# Designing a minibinder against a Thoeris anti-defense 2-like domain-containing protein

Target sequence: MDFGSALVALKDGKRVSRAGWNGKGMFLFLVPGSHFKVNRPPLLGIYPEGTGIDYRPHIDMKTAQGDVVPWVASQSDLLCEDWGIVE

Starting binder: MSRREIREFGEILADNAMQLPPEELEQFLASGREEARNMQPRTEGLRDAQEVMREAYRYIARRLRAAA

Here is the predicted structure of the unmutated complex.
Amino acid sequence: MDFGSALVALKDGKRVSRAGWNGKGMFLFLVPGSHFKVNRPPLLGIYPEGTGIDYRPHIDMKTAQGDVVPWVASQSDLLCEDWGIVE
Amino acid sequence: MSRREIREFGEILADNAMQLPPEELEQFLASGREEARNMQPRTEGLRDAQEVMREAYRYIARRLRAAA
Repeated sequence: MDFGSALVALKDGKRVSRAGWNGKGMFLFLVPGSHFKVNRPPLLGIYPEGTGIDYRPHIDMKTAQGDVVPWVASQSDLLCEDWGIVE
Repeated sequence: MSRREIREFGEILADNAMQLPPEELEQFLASGREEARNMQPRTEGLRDAQEVMREAYRYIARRLRAAA
């Protein structure tokens, strides 16, 4: 599927990967945003207690090594059509 | 996708890209905008992707100008 369809799947809570990643266990997932009030370090040392914080949503990648890192879309990721949903 | 969803994903992709070092971010933006401009989407999903990319690159460019 194309990248636009992959984005819809991510919003639906699915995990997506490219066929070109050759089944190395790599996939993307959407981390939903959250809102909380500062009440403990390290933020308590940076913001006044009770400061409202919006933690914005982001897309992460599970790497072939098993780590989770922020994902930055490459140009080929955006233009390819080999996206699929990971079960 | 709706116009709201396109904007939301554009901001998500932009936020992730803003984690790059400044020089890499500028190269990412310049080359990405060029390719998105030249894209001829054949499907609704590719058209949505093009619109999301344009939103992301516009958002990044605005942030970089404000920071300069």

All structures and binding effects described here are computed predictions, and none has been measured.

## Around target Leu7 and Val72

Problem 1. Binder loop residue Met1 rests on target Leu7 and Val8, while Leu20, in another loop, grazes target Val72. What do the swaps Met1Thr and Leu20Tyr do?

Solution. They make a poorer predicted binder, so the starting design remains the parent sequence. No reliable complex emerges to explain why.

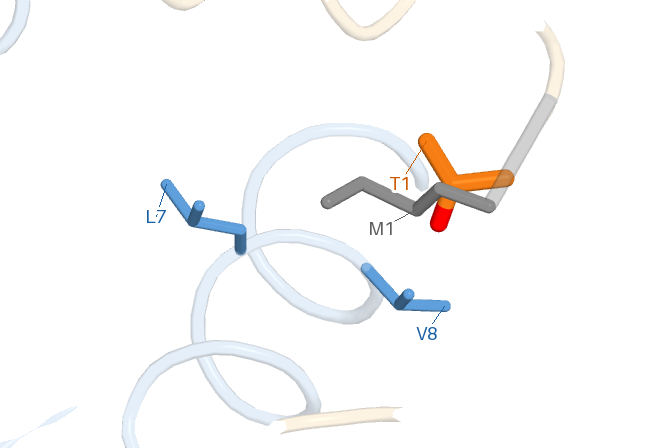
Met1Thr beside target Leu7 and Val8, with the old side chain gray, the new one orange and target residues blue. Only one of the repeated predictions is pictured each time, with dashes for its possible hydrogen bonds; the discussion ignores those that don't recur across predictions.

Problem 2. Binder Phe28 in helix 2 lies against target Val72, and Leu46 in helix 3 against target Asp2. How do Phe28Tyr and Leu46Met fare?

Solution. The pair is computed to be favorable and joins the parent sequence. Both contacts persist, and Tyr28 adds a hydrogen bond to the backbone of target Ala73. Its hydroxyl may explain the gain, though Met46 could contribute.

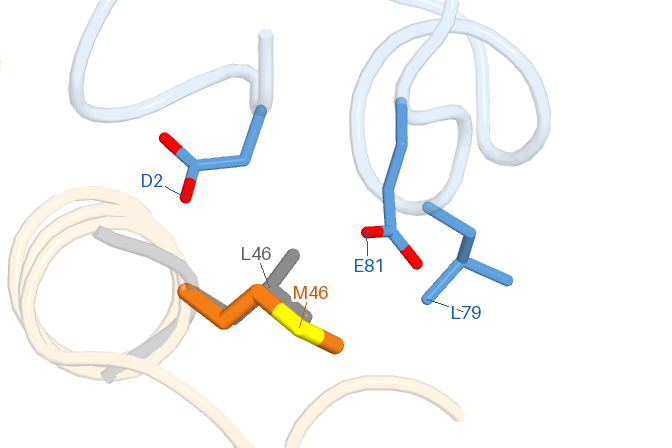
Leu46Met with target Asp2, Leu79 and Glu81.

Problem 3. In binder helix 1, Phe9 touches target Leu7, Lys11 and Ile59. Binder Gln40 (loop) and Arg54 (helix 3) have no lasting target partners. What follows from Phe9Leu, Gln40Arg and Arg54Met?

Solution. This is a far better predicted binder, and all three swaps are kept. Leu9 retains only target Lys11, whose salt bridge moves from binder Glu5 to Glu8. Binder Ile12 reaches target Leu30, and binder Met53 reaches target Ala73. The smaller leucine may let helix 1 settle, but its effect is not isolated.

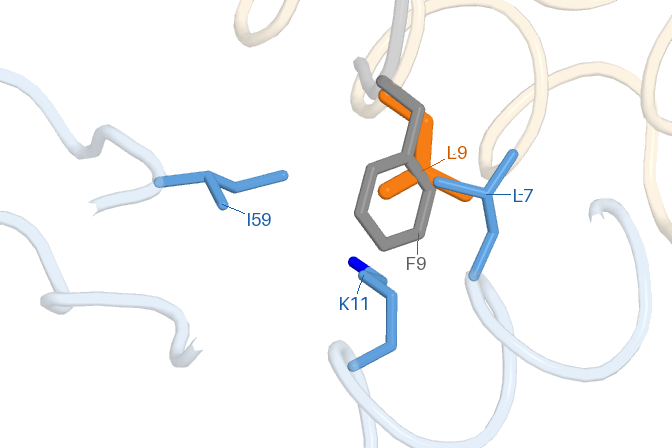
Phe9Leu with target Leu7, Lys11 and Ile59.

## Around target Phe3 and Gly4

Problem 4. In binder helix 3, Gly45 shares a backbone hydrogen bond with target Gly4, and Gln50 brushes target Leu78. What about Gly45Thr with Gln50Met?

Solution. The trial is computed to be unfavorable and is discarded. Thr45 leans on target Gly4 and hydrogen-bonds to Asp2, while Met50 finds no partner. Binder Met39 and Met53 lose target Leu79 and Ala73, respectively, so looser packing may be the cost.

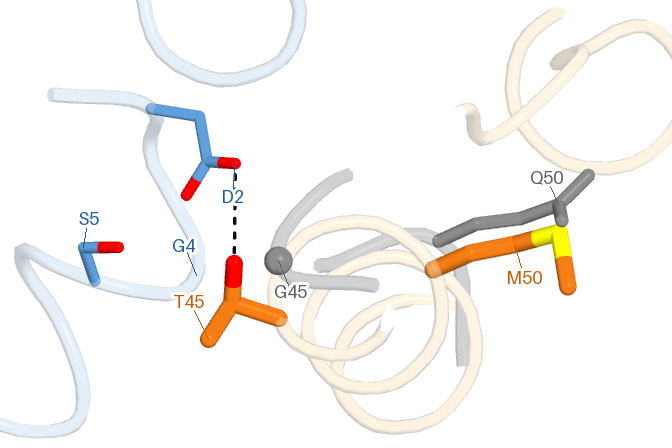
Gly45Thr and Gln50Met with target Asp2, Gly4 and Ser5.

Problem 5. Binder Asn16 in helix 1 touches target His58 and hydrogen-bonds to the backbones of Ile59 and Trp71. Binder Met1 skims target Gly4 and Val8, and Ala49 in helix 3 meets target Phe3. How do Met1Lys, Asn16Gln and Ala49Phe fare?

Solution. A far poorer predicted binder results, so the parent sequence stands. The variant has no dependable placement. Glutamine may overshoot the backbone partners, or phenylalanine may crowd target Phe3.

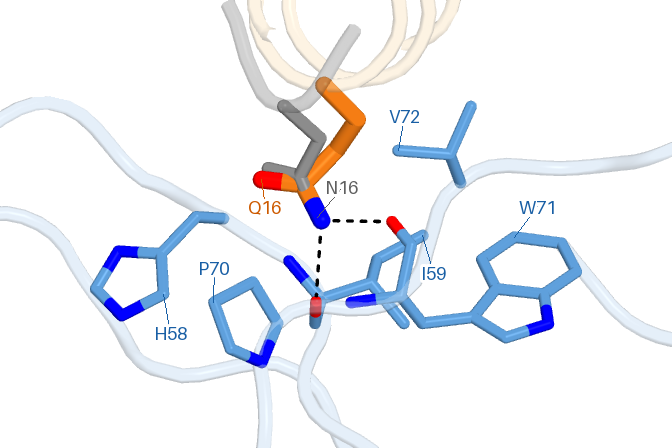
Asn16Gln with target His58, Ile59, Pro70, Trp71 and Val72.

Problem 6. On binder helix 3, Gln50 grazes target Leu78 and Val52 contacts target Leu7. What do Gln50Tyr and Val52Trp bring?

Solution. They are computed to be strongly unfavorable and are dropped. Trp52 spans target Phe3, Leu7 and Leu78, while Tyr50 engages nothing steadily. Binder Gly45 loses its backbone bond, and binder Met39 and Met46 lose packing, suggesting that the added bulk displaces its neighbors.

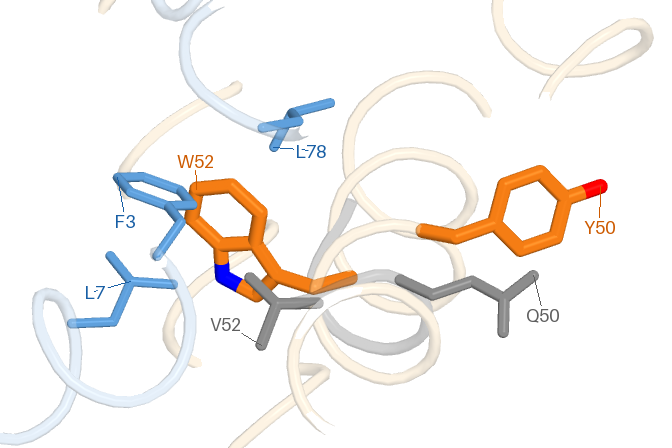
Val52Trp and Gln50Tyr with target Phe3, Leu7 and Leu78.

## The target's strands and the Gln75 region

Problem 7. Binder Asp15 in helix 1 forms a salt bridge with target Arg56, and Glu35 in helix 2 touches target Gln75. What happens with Asp15Lys and Glu35Lys?

Solution. Predicted binding is about unchanged, and neither is adopted. Lys15 lies against the like-charged target Arg56, which loses its hydrogen bond from binder Tyr59. Lys35 still touches target Gln75, which gains one from binder Ser31. These effects may cancel.

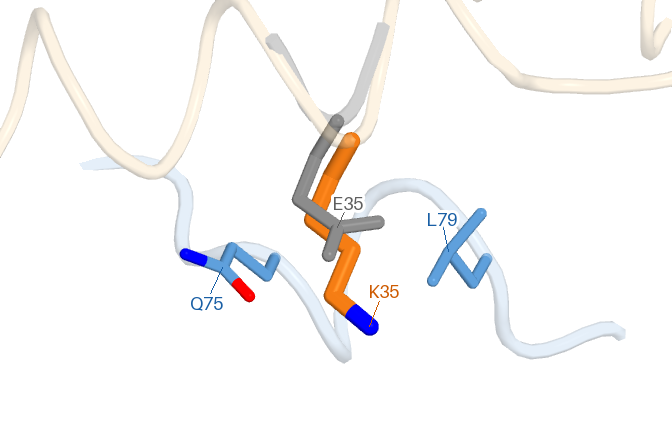
Glu35Lys with target Gln75 and Leu79.

Problem 8. Binder Leu13 in helix 1 contacts target Phe3, Ser31 in helix 2 brushes target Gln75, and binder Gly45 bonds to target Gly4. How do Leu13Phe, Ser31Met and Gly45Asp fare?

Solution. The variant is a poorer predicted binder and is set aside. Phe13 reaches target Phe3, Leu7, Ile59, Trp71 and Ala73, Met31 remains peripheral, and Asp45 touches target Gly4 without the backbone bond. Losing binder Glu8's salt bridge and Met39's packing may outweigh the ring's new contacts.

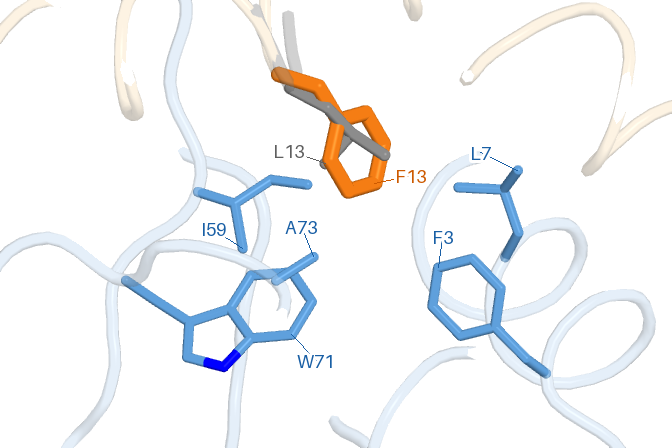
Leu13Phe with target Phe3, Leu7, Ile59, Trp71 and Ala73.

Problem 9. Binder Ala17 in helix 1 just reaches target Val72, and Tyr59 in helix 3 hydrogen-bonds to target Arg56. What do Ala17Val and Tyr59Trp do?

Solution. Together they are computed to be unfavorable, leaving the parent sequence in place. Val17 settles against target Val72, but Trp59 has no stable target contact. The extra packing perhaps fails to repay the lost hydrogen bond.

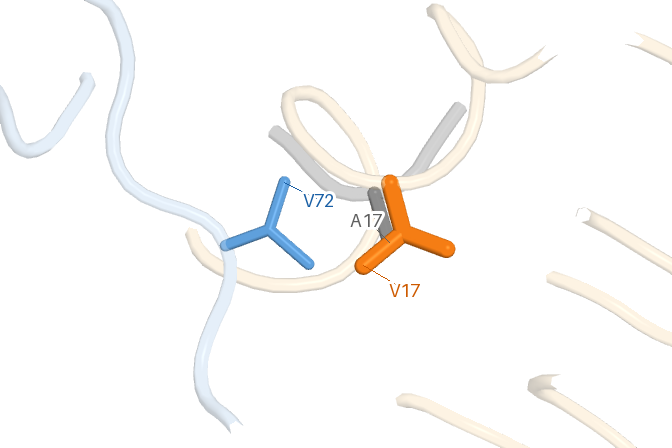
Ala17Val beside target Val72.

Problem 10. Binder Gln19 in helix 1 rests on target Pro70, and binder Met46 on target Asp2. What comes of Gln19Ile and Met46Arg?

Solution. The trial is computed to be roughly neutral and is not retained. Ile19 adds target Val72. Arg46 hydrogen-bonds with target Asp2 and Leu79 and forms a salt bridge with target Glu81. The contacts do not explain the absence of a gain.

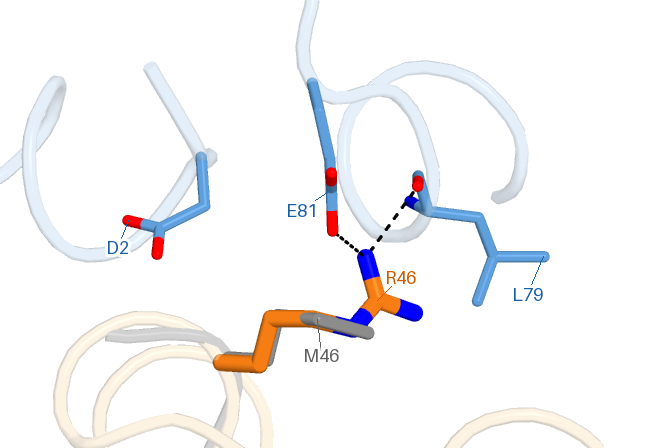
Met46Arg with target Asp2, Leu79 and Glu81.

Problem 11. Binder Glu5 in helix 1 now has no regular target partner, and binder Glu35 touches target Gln75. How do Glu5Ile and Glu35Lys fare?

Solution. They give a better predicted binder and enter the parent sequence. Ile5 stays off the target, while Lys35 adds target Leu79. Binder Ser31 hydrogen-bonds to target Gln75, and binder Gln19 and Tyr28 extend their packing. Lysine's long chain may suit this surface. Since trial 7 was neutral, either Asp15Lys masked a benefit there or Ile5 contributes here.

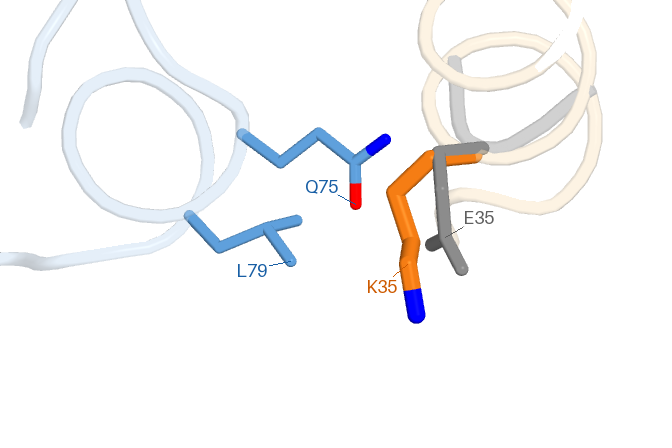
Glu35Lys beside target Gln75 and Leu79.

## The target's N-terminal region and Glu81

Problem 12. In a binder loop, Arg42 forms a salt bridge with target Glu81, and Thr43 hydrogen-bonds to target Asp2. What do Arg42His and Thr43His change?

Solution. This pair is computed to be unfavorable and is left out. His42 disengages, while His43 touches target Asp2 and hydrogen-bonds to target Glu81. Shorter and mostly uncharged, histidine probably replaces arginine poorly beside this acidic patch.

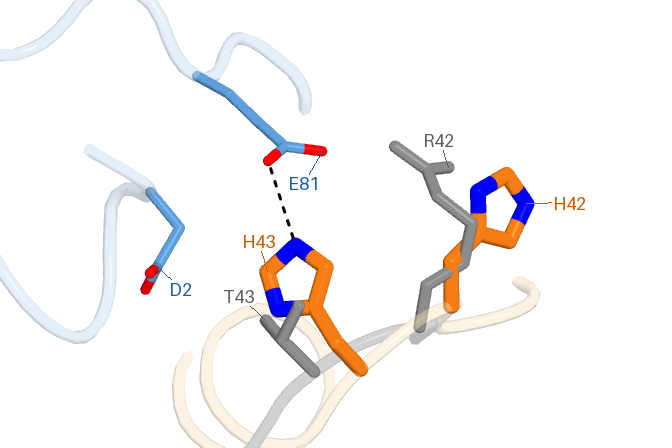
Thr43His and Arg42His with target Asp2 and Glu81.

Problem 13. Binder Gln19 now contacts target Pro70 and Val72, and binder Gly45 still bonds to target Gly4. What about Gln19Met with Gly45Thr?

Solution. The result is a comparable predicted binder, so the parent sequence stays. Met19 keeps only target Pro70, and Thr45 again touches target Gly4 and hydrogen-bonds to Asp2. Glycine thus seems replaceable here, and trial 4's loss may reflect Gln50Met or the different background.

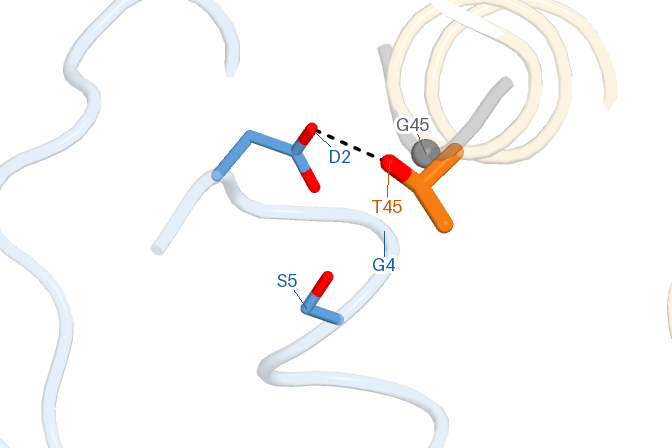
Gly45Thr with target Asp2, Gly4 and Ser5.

Problem 14. In binder helix 3, Ala49 meets target Phe3 and Val52 meets target Leu7. How do Ala49Leu and Val52Ser fare?

Solution. Computed to be strongly unfavorable, both are rejected. No trustworthy binding arrangement appears. Leucine may overfill alanine's space, as phenylalanine might in trial 5, while serine removes a nonpolar partner for target Leu7.

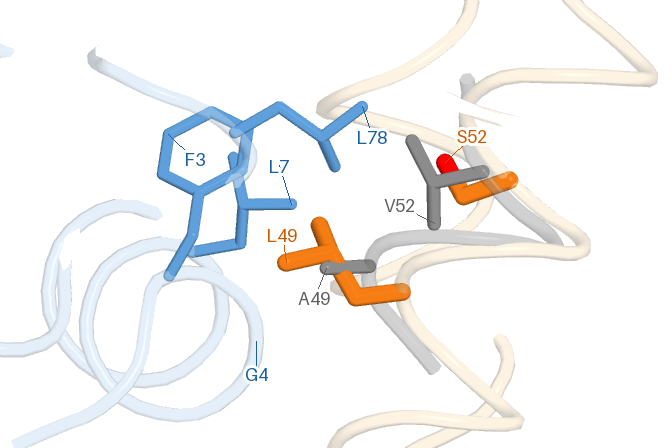
Ala49Leu and Val52Ser, overlaid on the parent's pose, with target Phe3, Gly4, Leu7 and Leu78.

## Target Lys11 and the stretch from Trp71 to Gln75

Problem 15. Binder Leu9 now skims target Leu7 and Lys11. Binder Asn16 bonds to the target backbone at Ile59 and Trp71, as binder Gly45 does at Gly4. What follows from Leu9Glu, Asn16Trp and Gly45Asn?

Solution. The variant is a much poorer predicted binder and goes no further. Its position on the target is uncertain. Tryptophan cannot reproduce asparagine's amide bonding, a plausible cause, although the other swaps may share responsibility.

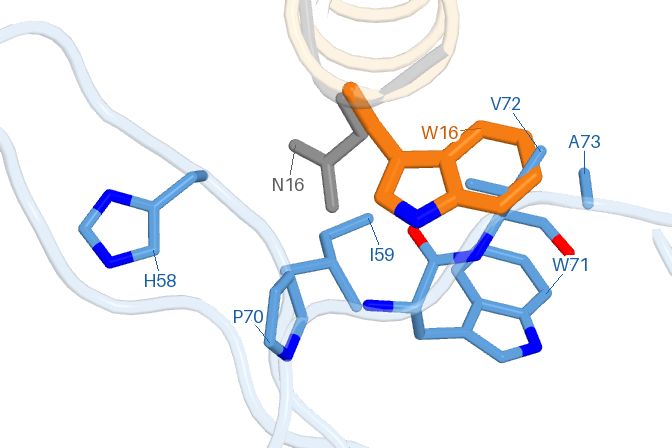
Asn16Trp, overlaid on the parent's pose, with target His58, Ile59 and Pro70 through Ala73.

Problem 16. Binder Leu9 lightly contacts target Leu7 and Lys11. Binder Tyr28 covers target Val72 and Ala73, hydrogen-bonding to the latter's backbone. What do Leu9Gln and Tyr28Leu do?

Solution. A far poorer predicted binder emerges, and neither swap is kept. Without a credible complex, the cause is conjecture: losing tyrosine's ring and hydroxyl may hurt, as may a polar side chain near target Leu7.

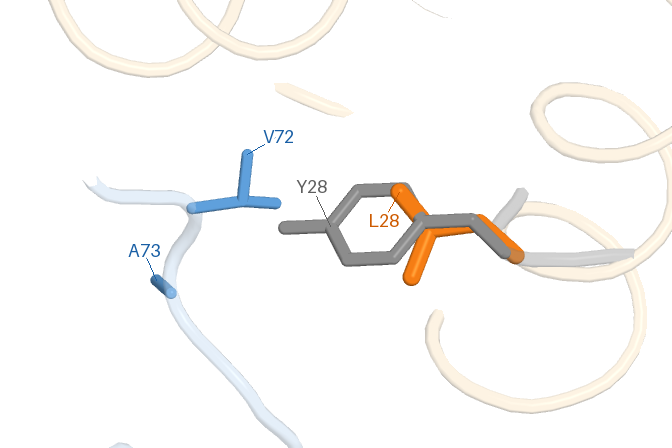
Tyr28Leu, overlaid on the parent's pose, with target Val72 and Ala73.

Problem 17. Binder Glu8 in helix 1 forms a salt bridge with target Lys11, and Ser31 in helix 2 hydrogen-bonds to target Gln75. How do Glu8Ile and Ser31Phe fare?

Solution. They are computed to be highly unfavorable and are discarded. Each new residue merely grazes the old partner, and binder Gln19, Tyr28 and Lys35 lose some packing. Nonpolar side chains probably cannot make up for the missing polar interactions.

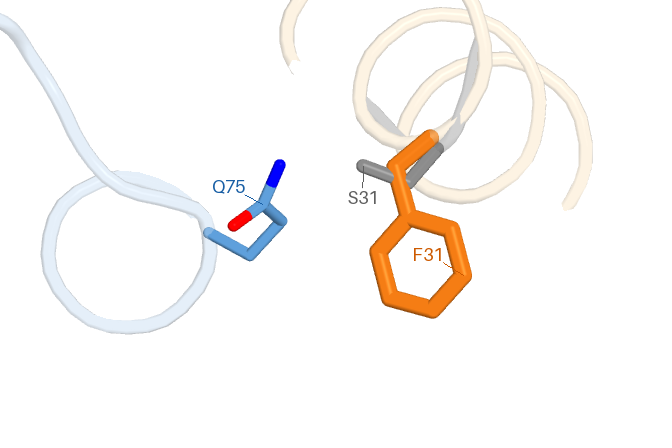
Ser31Phe beside target Gln75.

## The whole interface

The best design comes from trial 11 and is a far better predicted binder than the start. It carries Glu5Ile, Phe9Leu, Phe28Tyr, Glu35Lys, Gln40Arg, Leu46Met and Arg54Met.

Final binder: MSRRIIRELGEILADNAMQLPPEELEQYLASGREKARNMRPRTEGMRDAQEVMMEAYRYIARRLRAAA

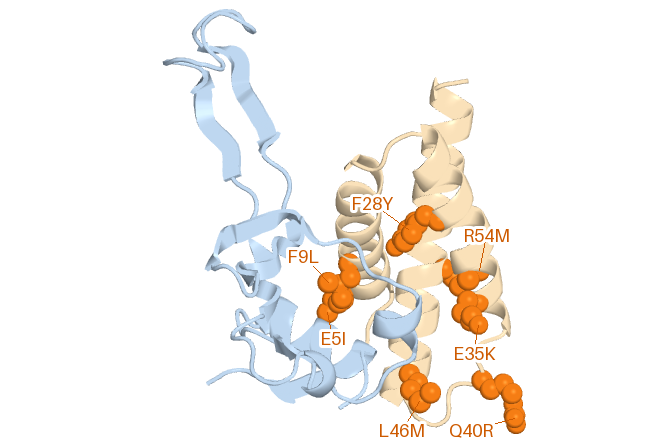
The final complex, with the target pale blue, the binder pale orange and side chains that differ from the start as orange spheres.

The predictions favor a nonpolar binder face supported by well-placed polar groups, although no swap was tested alone. On helix 1, Ile12 and Leu13 cover the target's strands, and Asn16 offers a short amide to their backbone. Position 9 appears to suit leucine, and position 8 an acid facing target Lys11.

On helix 2, the predictions favor Tyr28 at target Val72 and Ala73, a small polar Ser31 at target Gln75, and a long Lys35 reaching target Leu79. The following binder loop supplies nonpolar Met39 and a positive Arg42 for target Glu81. On helix 3, compact Ala49 and Val52, together with Met53, cover target Phe3 and Leu7.

Combinations that enlarge binder positions 16, 49 or 52, make position 9 polar, or strip the polar groups from positions 8 and 31 are predicted to bind far worse and are best avoided. Extra contacts alone do not ensure better predicted binding, especially when existing ones are lost.